# Side-chain changes in a minibinder against holo-[acyl-carrier-protein] synthase

The starting design was an 82-residue minibinder that laid two helices, a loop and a strand against the β-strands of bacterial holo-[acyl-carrier-protein] synthase. All structures and outcomes described here were computed, and none was measured experimentally.

Target sequence: MNVSQPDSRLVLTGLDIVDLTRFRGALQRHPRLRERLFSSEELAYADGRRDPVVHLAARFAAKEAVGKLLGTGVTSWKDICVESRGGAPSVRLLGRAAQRADTLRLGPVALSLSHTATIAMAGAVALILDSKESWEAV

Starting design: MLERARQALKEAMEELLERVPDLSVEELKRALASAKIRPISEDENEPNPIEVVIVFNKGGEKKRLEGIERDGEVDFTLSKVN

In silico complex, binder last:
Amino acid sequence: MNVSQPDSRLVLTGLDIVDLTRFRGALQRHPRLRERLFSSEELAYADGRRDPVVHLAARFAAKEAVGKLLGTGVTSWKDICVESRGGAPSVRLLGRAAQRADTLRLGPVALSLSHTATIAMAGAVALILDSKESWEAV
Amino acid sequence: MLERARQALKEAMEELLERVPDLSVEELKRALASAKIRPISEDENEPNPIEVVIVFNKGGEKKRLEGIERDGEVDFTLSKVN
Repeated sequence: MNVSQPDSRLVLTGLDIVDLTRFRGALQRHPRLRERLFSSEELAYADGRRDPVVHLAARFAAKEAVGKLLGTGVTSWKDICVESRGGAPSVRLLGRAAQRADTLRLGPVALSLSHTATIAMAGAVALILDSKESWEAV
Repeated sequence: MLERARQALKEAMEELLERVPDLSVEELKRALASAKIRPISEDENEPNPIEVVIVFNKGGEKKRLEGIERDGEVDFTLSKVN
């Protein structure tokens, strides 16, 4: 029997959705919102797509989802960056988000993005690494 | 486990929309906030199945969508909560 046996607290999740019509309207009404919410890399990815708003909404949902996973909400939007290498999205944490992840002893954050015609969705999952022991993260 | 959990969560979100397509945005947000993922058991020699559960309300009824991931496949059950 493992003395450091994990329990239900080893897996953290966060999920969120964004209403696409509402998000599109917000971006139109607030021209600087894109640059406030997203890194240049996130903007470049989305702007290379057919409907950038869908991709930005998914990334906004991802930031919210990760904020929930961390238990803090989003403290700074650019501290949670969605990276799109090789087609599969991933998450890079910076600043206070990274510090919080370190405090939690959090492993890598895995991210899923999806959308319908009317909503964008994001789900985030991460494992809490047990004391000094290596656990298979994948 | 992490990749299996990520994929199971993704499939659970999509399955919820397929089985209950008339959830409002607010109902869907509440449902997704309830999502939990855990391994079911620990087997030193084999990967544990992964359970994902979403509990939500629709039409005054509390319902539970449960998925069990084994070997890359997720089996979903939708049920009422007593």

Along the binder's first helix, L2 lay among target P108, A110, V125, A126 and L127, while R6 and K10 met target S112. Further along, L9 and M13 shared target L15 and G123, and L17 reached target I119 and M121. From the second helix, L28 and K29 rested on target I17, and L32 on target L15. Binder A35, in the loop, also touched target L15, and I37, in the first strand, covered target V11 and T13.

Each candidate was made from the running best, initially this design, and compared with it.

## 1. K10M

K10M left predicted binding about the same and was not retained. Methionine rested against target S112 as lysine had, suggesting that this contact did not need a positive charge. Nearby packing shifted, with binder M13 trading target A122 and G123 for M121.

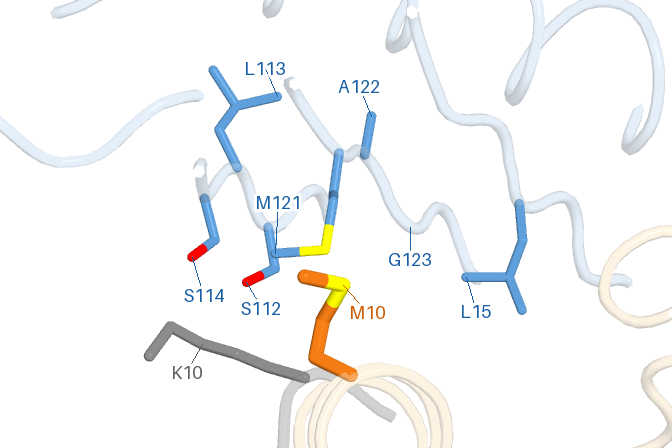
K10M near target S112, S114 and M121, with the old side chain gray, the new one orange and target residues blue. Throughout, dashed lines are the polar contacts of just the one model drawn; the description keeps to bonds found in a majority of the models.

## 2. A35R

With A35R, the candidate came out roughly level in the prediction, so alanine stayed. Arginine kept the loop's contact with target L15 and added hydrogen bonds to target T13, including its backbone. The cost of desolvating and ordering a long, charged side chain may have offset them.

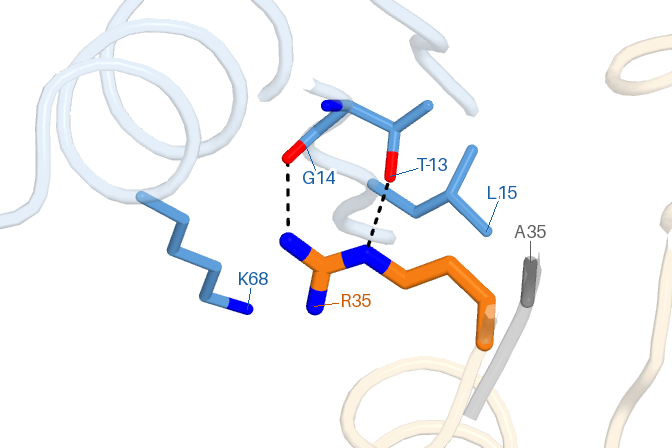
A35R with target T13, G14, L15 and K68.

## 3. L28I

L28I made no appreciable difference to the prediction and was set aside. Both isomers packed against target I17 from the second helix, so either shape appeared acceptable, although binder A35 lost touch with target L15.

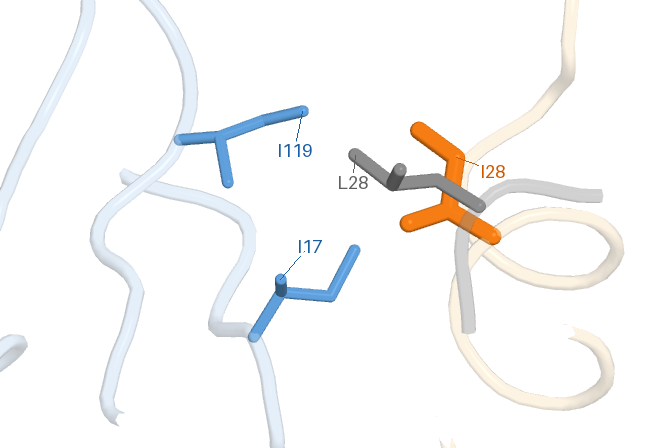
L28I beside target I17 and I119.

## 4. A5E/M13I

The A5E/M13I candidate was predicted to bind worse and was dropped. In the first helix, A5 had only grazed target V125, whereas M13 had lain across target L15, A122 and G123. The altered binder could not be placed reliably. A charge beside a hydrophobic surface or a shorter, β-branched side chain could each have been responsible, and their effects could not be separated.

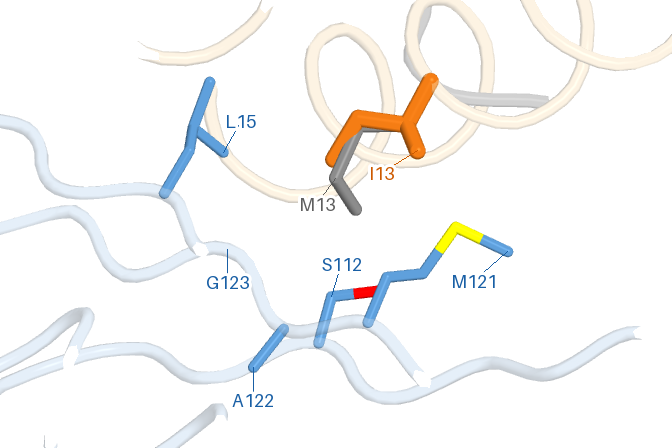
M13I with target L15, M121, A122 and G123.

## 5. L2Y

L2Y came out behind in the prediction, and leucine remained. At the start of the first helix, it had occupied the nonpolar patch around target A110, V125 and L127. Tyrosine gave no dependable pose, so a poor fit of its larger, polar-tipped ring was only an inference.

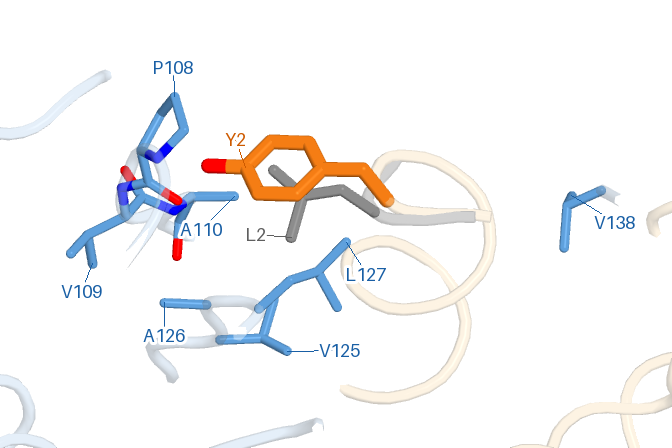
L2Y among target P108, A110, V125, A126 and L127.

## 6. R6Y

Predicted binding was far worse with R6Y, which was discarded. Arginine had stretched along target A110 and L111, with hydrogen bonds from its side chain and backbone to target S112. No convincing arrangement emerged for tyrosine, whose rigid ring probably could not reproduce that combination of slender packing and polar reach.

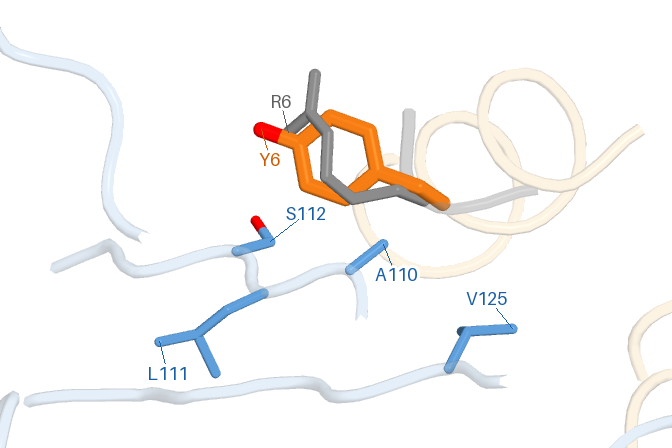
R6Y with target A110, L111, S112 and V125.

## 7. E3F

E3F was predicted to bind about as well as the running best, which stood. Neither glutamate nor phenylalanine made lasting contact with the target from this first-helix position, so the added hydrophobic surface apparently went unused.

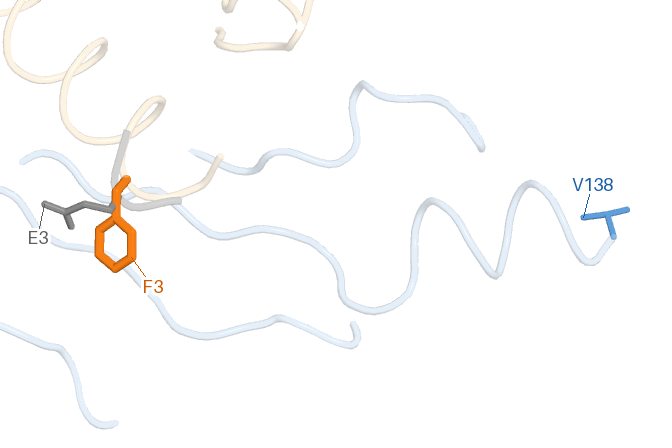
E3F and target V138.

## 8. L32F

L32F came out ahead in the prediction and became the running best. Leucine had reached only target L15 from the second helix. Phenylalanine kept that contact and extended to target D16, I17 and M121. Its broad ring plausibly filled space that leucine had left open, bridging nonpolar side chains on neighbouring target strands.

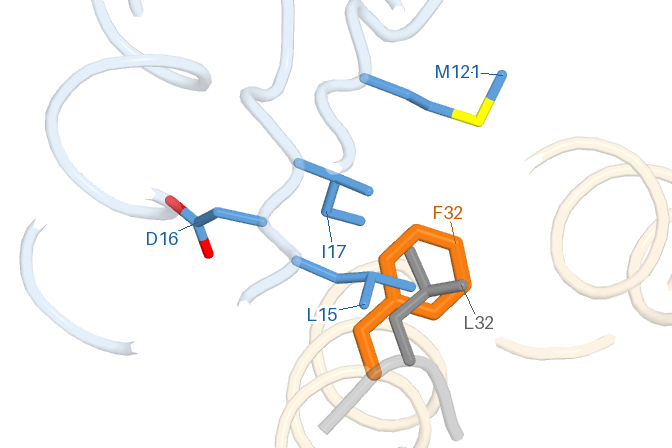
L32F with target L15, D16, I17 and M121.

## 9. E46P

The E46P candidate was predicted to bind better, and the change was carried forward with L32F. This loop position had no persistent target contact before or after, so contacts did not explain the gain. Proline restricts backbone motion and may have steadied the binder's own structure.

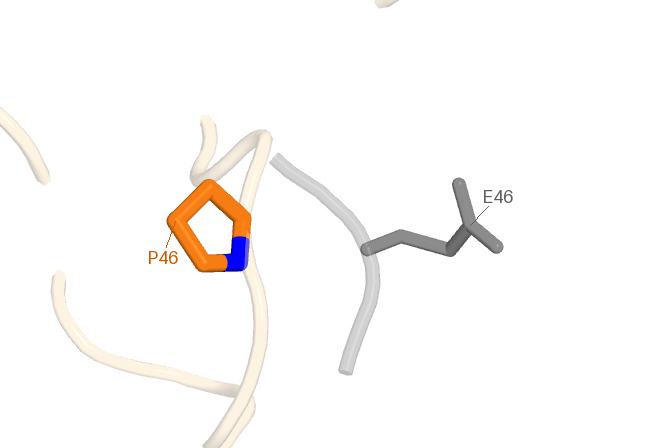
E46P, with the old binder laid onto the new pose and no target residue close enough to draw.

## 10. R6P

R6P fell far behind in the prediction and was rejected. Proline touched target A110 and S112 and formed a backbone hydrogen bond to the latter, but arginine's side-chain bond and its contact with target L111 were gone. Proline also lacks the amide hydrogen that a helix normally uses, so it may have distorted the first helix.

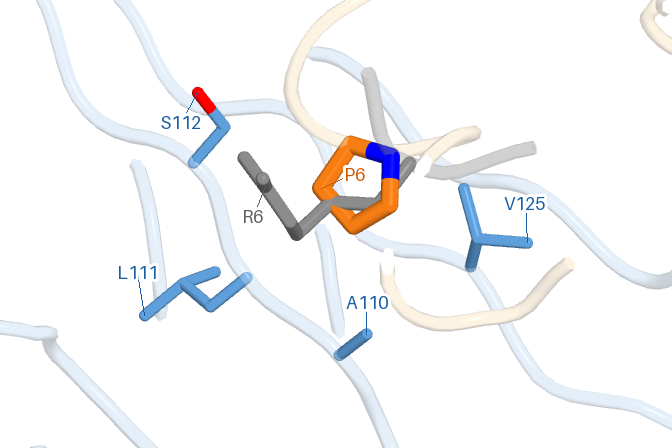
R6P beside target A110, L111, S112 and V125.

## 11. L17Y

With L17Y, the binder was predicted to bind worse, leaving the running best unchanged. Tyrosine kept the first helix's contact with target I119 but exchanged target M121 for T116. Binder E14 gained a hydrogen bond to target S114, while binder A35 lost target L15. The lost hydrophobic packing may have outweighed the new interactions.

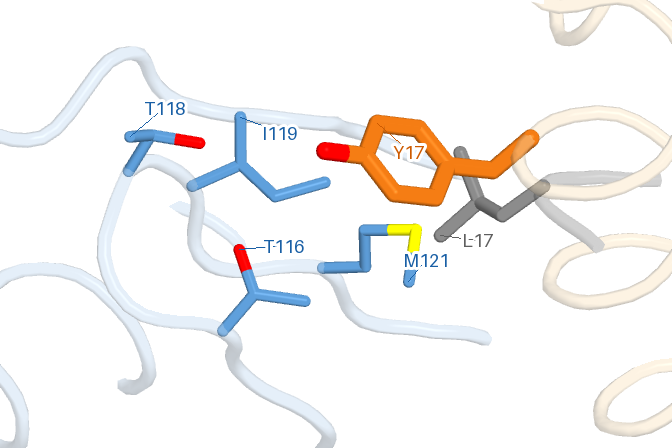
L17Y with target T116, T118, I119 and M121.

## 12. F32I

F32I put the candidate far behind in the prediction, and phenylalanine was kept. Isoleucine still touched target L15 and I17 but no longer reached D16 or M121. Binder L9 also lost target L15, and new contacts from binder V25 to target D19 and I119 did not compensate. Together with the earlier leucine, this suggested that the site favored a broad ring over a smaller aliphatic group.

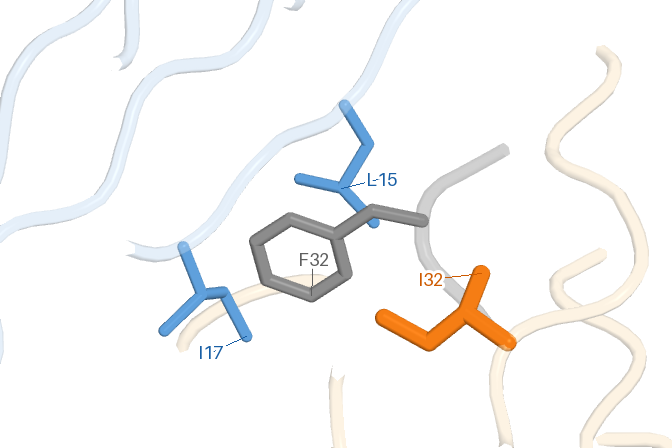
F32I near target L15 and I17, with the old binder laid onto the new pose.

## 13. L9F

L9F was predicted to bind far worse and was not adopted. From the first helix, leucine had sat over target G123, between L15 and V125. Phenylalanine kept those flanking residues but touched target T13 in place of G123. Glycine leaves a shallow hollow on a strand's surface, and the ring was perhaps too bulky to settle into it.

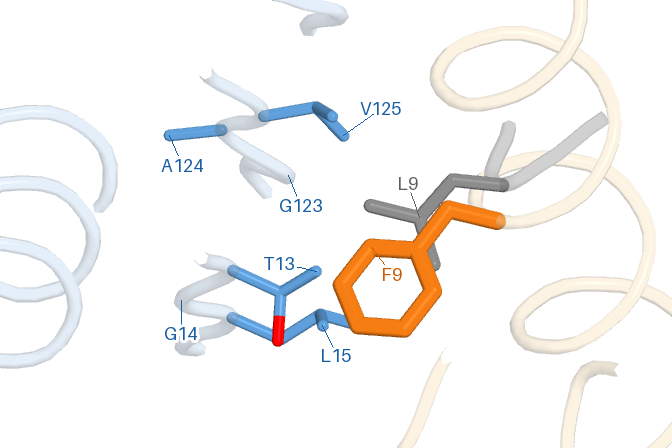
L9F among target T13, L15, G123 and V125.

## 14. R6V/E14Y

The paired change R6V/E14Y came out far behind in the prediction and was abandoned. Binder R6 had engaged target A110, L111 and S112, while E14, on the same helix, had merely brushed target S114 and M121. The new complex was too uncertain to interpret. Losing arginine was a plausible cause, given the earlier changes there, but a contribution from E14Y could not be excluded.

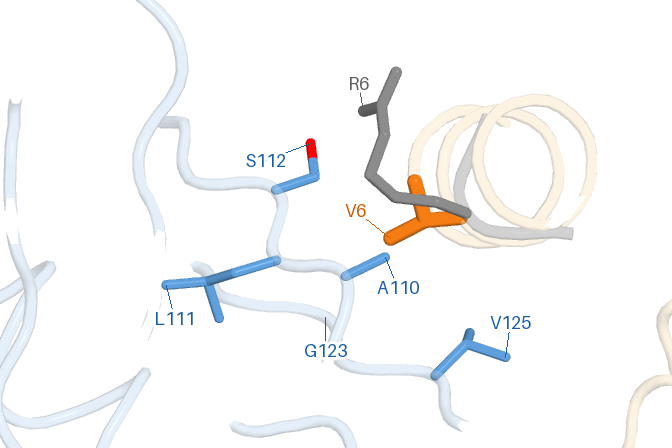
R6V with target A110, L111, S112 and V125.

## 15. L17Y/I50L

L17Y/I50L was predicted to bind better, and both changes entered the running best. This time tyrosine reached target T116 while retaining both I119 and M121. Binder E14 again hydrogen-bonded to target S114, and binder M13 gained target M121, although binder L2 lost target P108.

Position 50, in the binder's second strand, made no lasting target contact with either side chain. Since L17Y alone had come out behind on the same background, I50L may have adjusted the binder's internal packing to accommodate the ring. I50L was not tried alone, so an independent benefit also remained possible.

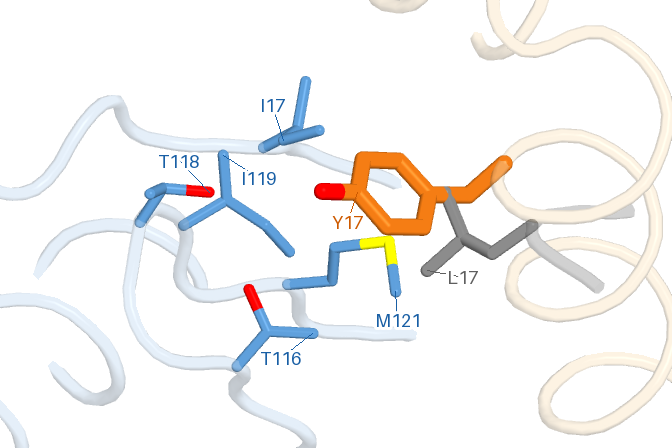
L17Y with target I17, T116, I119 and M121.

## 16. R6Q

Predicted binding was worse with R6Q, so arginine stayed. Glutamine preserved the contact with target A110 and the hydrogen bond to S112, but bonded to the backbone of target L111 instead of packing against that residue. Hydrogen bonding apparently could not replace arginine's greater length or its charge.

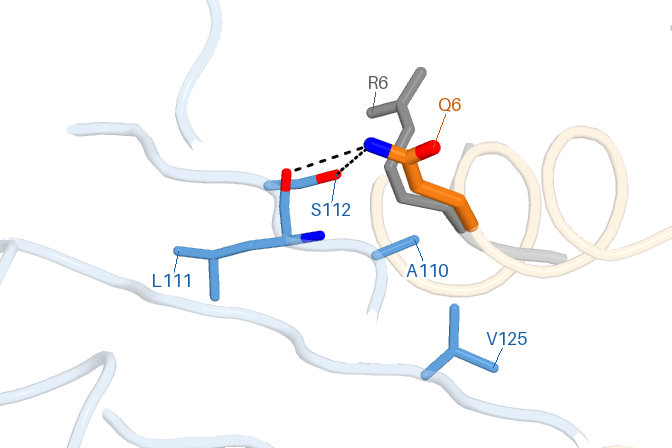
R6Q near target A110, L111, S112 and V125.

## The final design and the target's preferences

The best design overall was candidate 15, carrying L17Y/L32F/E46P/I50L. It came out far ahead of the starting design in the prediction, and its interface was modelled with confidence.

Final design: MLERARQALKEAMEELYERVPDLSVEELKRAFASAKIRPISEDENPPNPLEVVIVFNKGGEKKRLEGIERDGEVDFTLSKVN

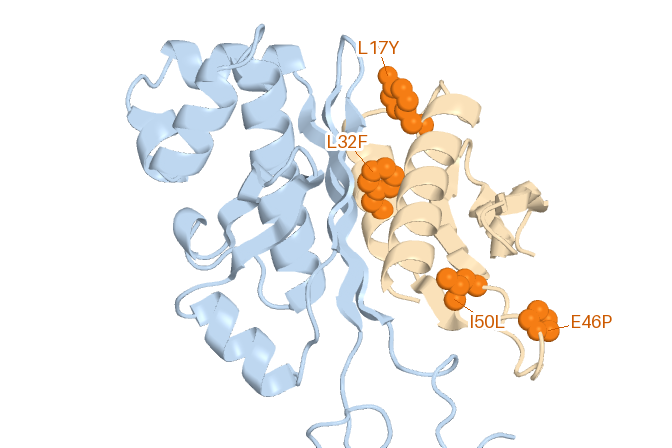
The final complex, with the target pale blue, the binder pale orange and the side chains changed from the start as orange spheres.

The predictions favored a closely fitted hydrophobic face over target L15, I17, M121 and V125. On the binder's first helix, this meant leucine at positions 2 and 9, accompanied by M13, which was changed only as part of a pair. Position 6 favored arginine, which combined packing along target A110 and L111 with a hydrogen bond to S112. On the second helix, position 32 favored phenylalanine, while position 28 accepted leucine or isoleucine. Tyrosine at binder position 17 was favored only alongside L50, and P46 helped without a lasting target contact.

Around this core, the final model placed binder K29 on target I17, I37 on target V11 and T13, and P39 on target D7, with a salt bridge from binder E26 to target R22. None of these binder positions was varied, so their importance remained untested.

The predictions argued against the aromatic replacements tried at binder positions 2 and 9, a smaller aliphatic side chain at 32, and every substitute tried for R6. Extra hydrogen bonds from position 35 and extra hydrophobic surface at position 3 brought no predicted gain. Added bulk was favored where it extended a residue's packing across the target while preserving the contacts it already made.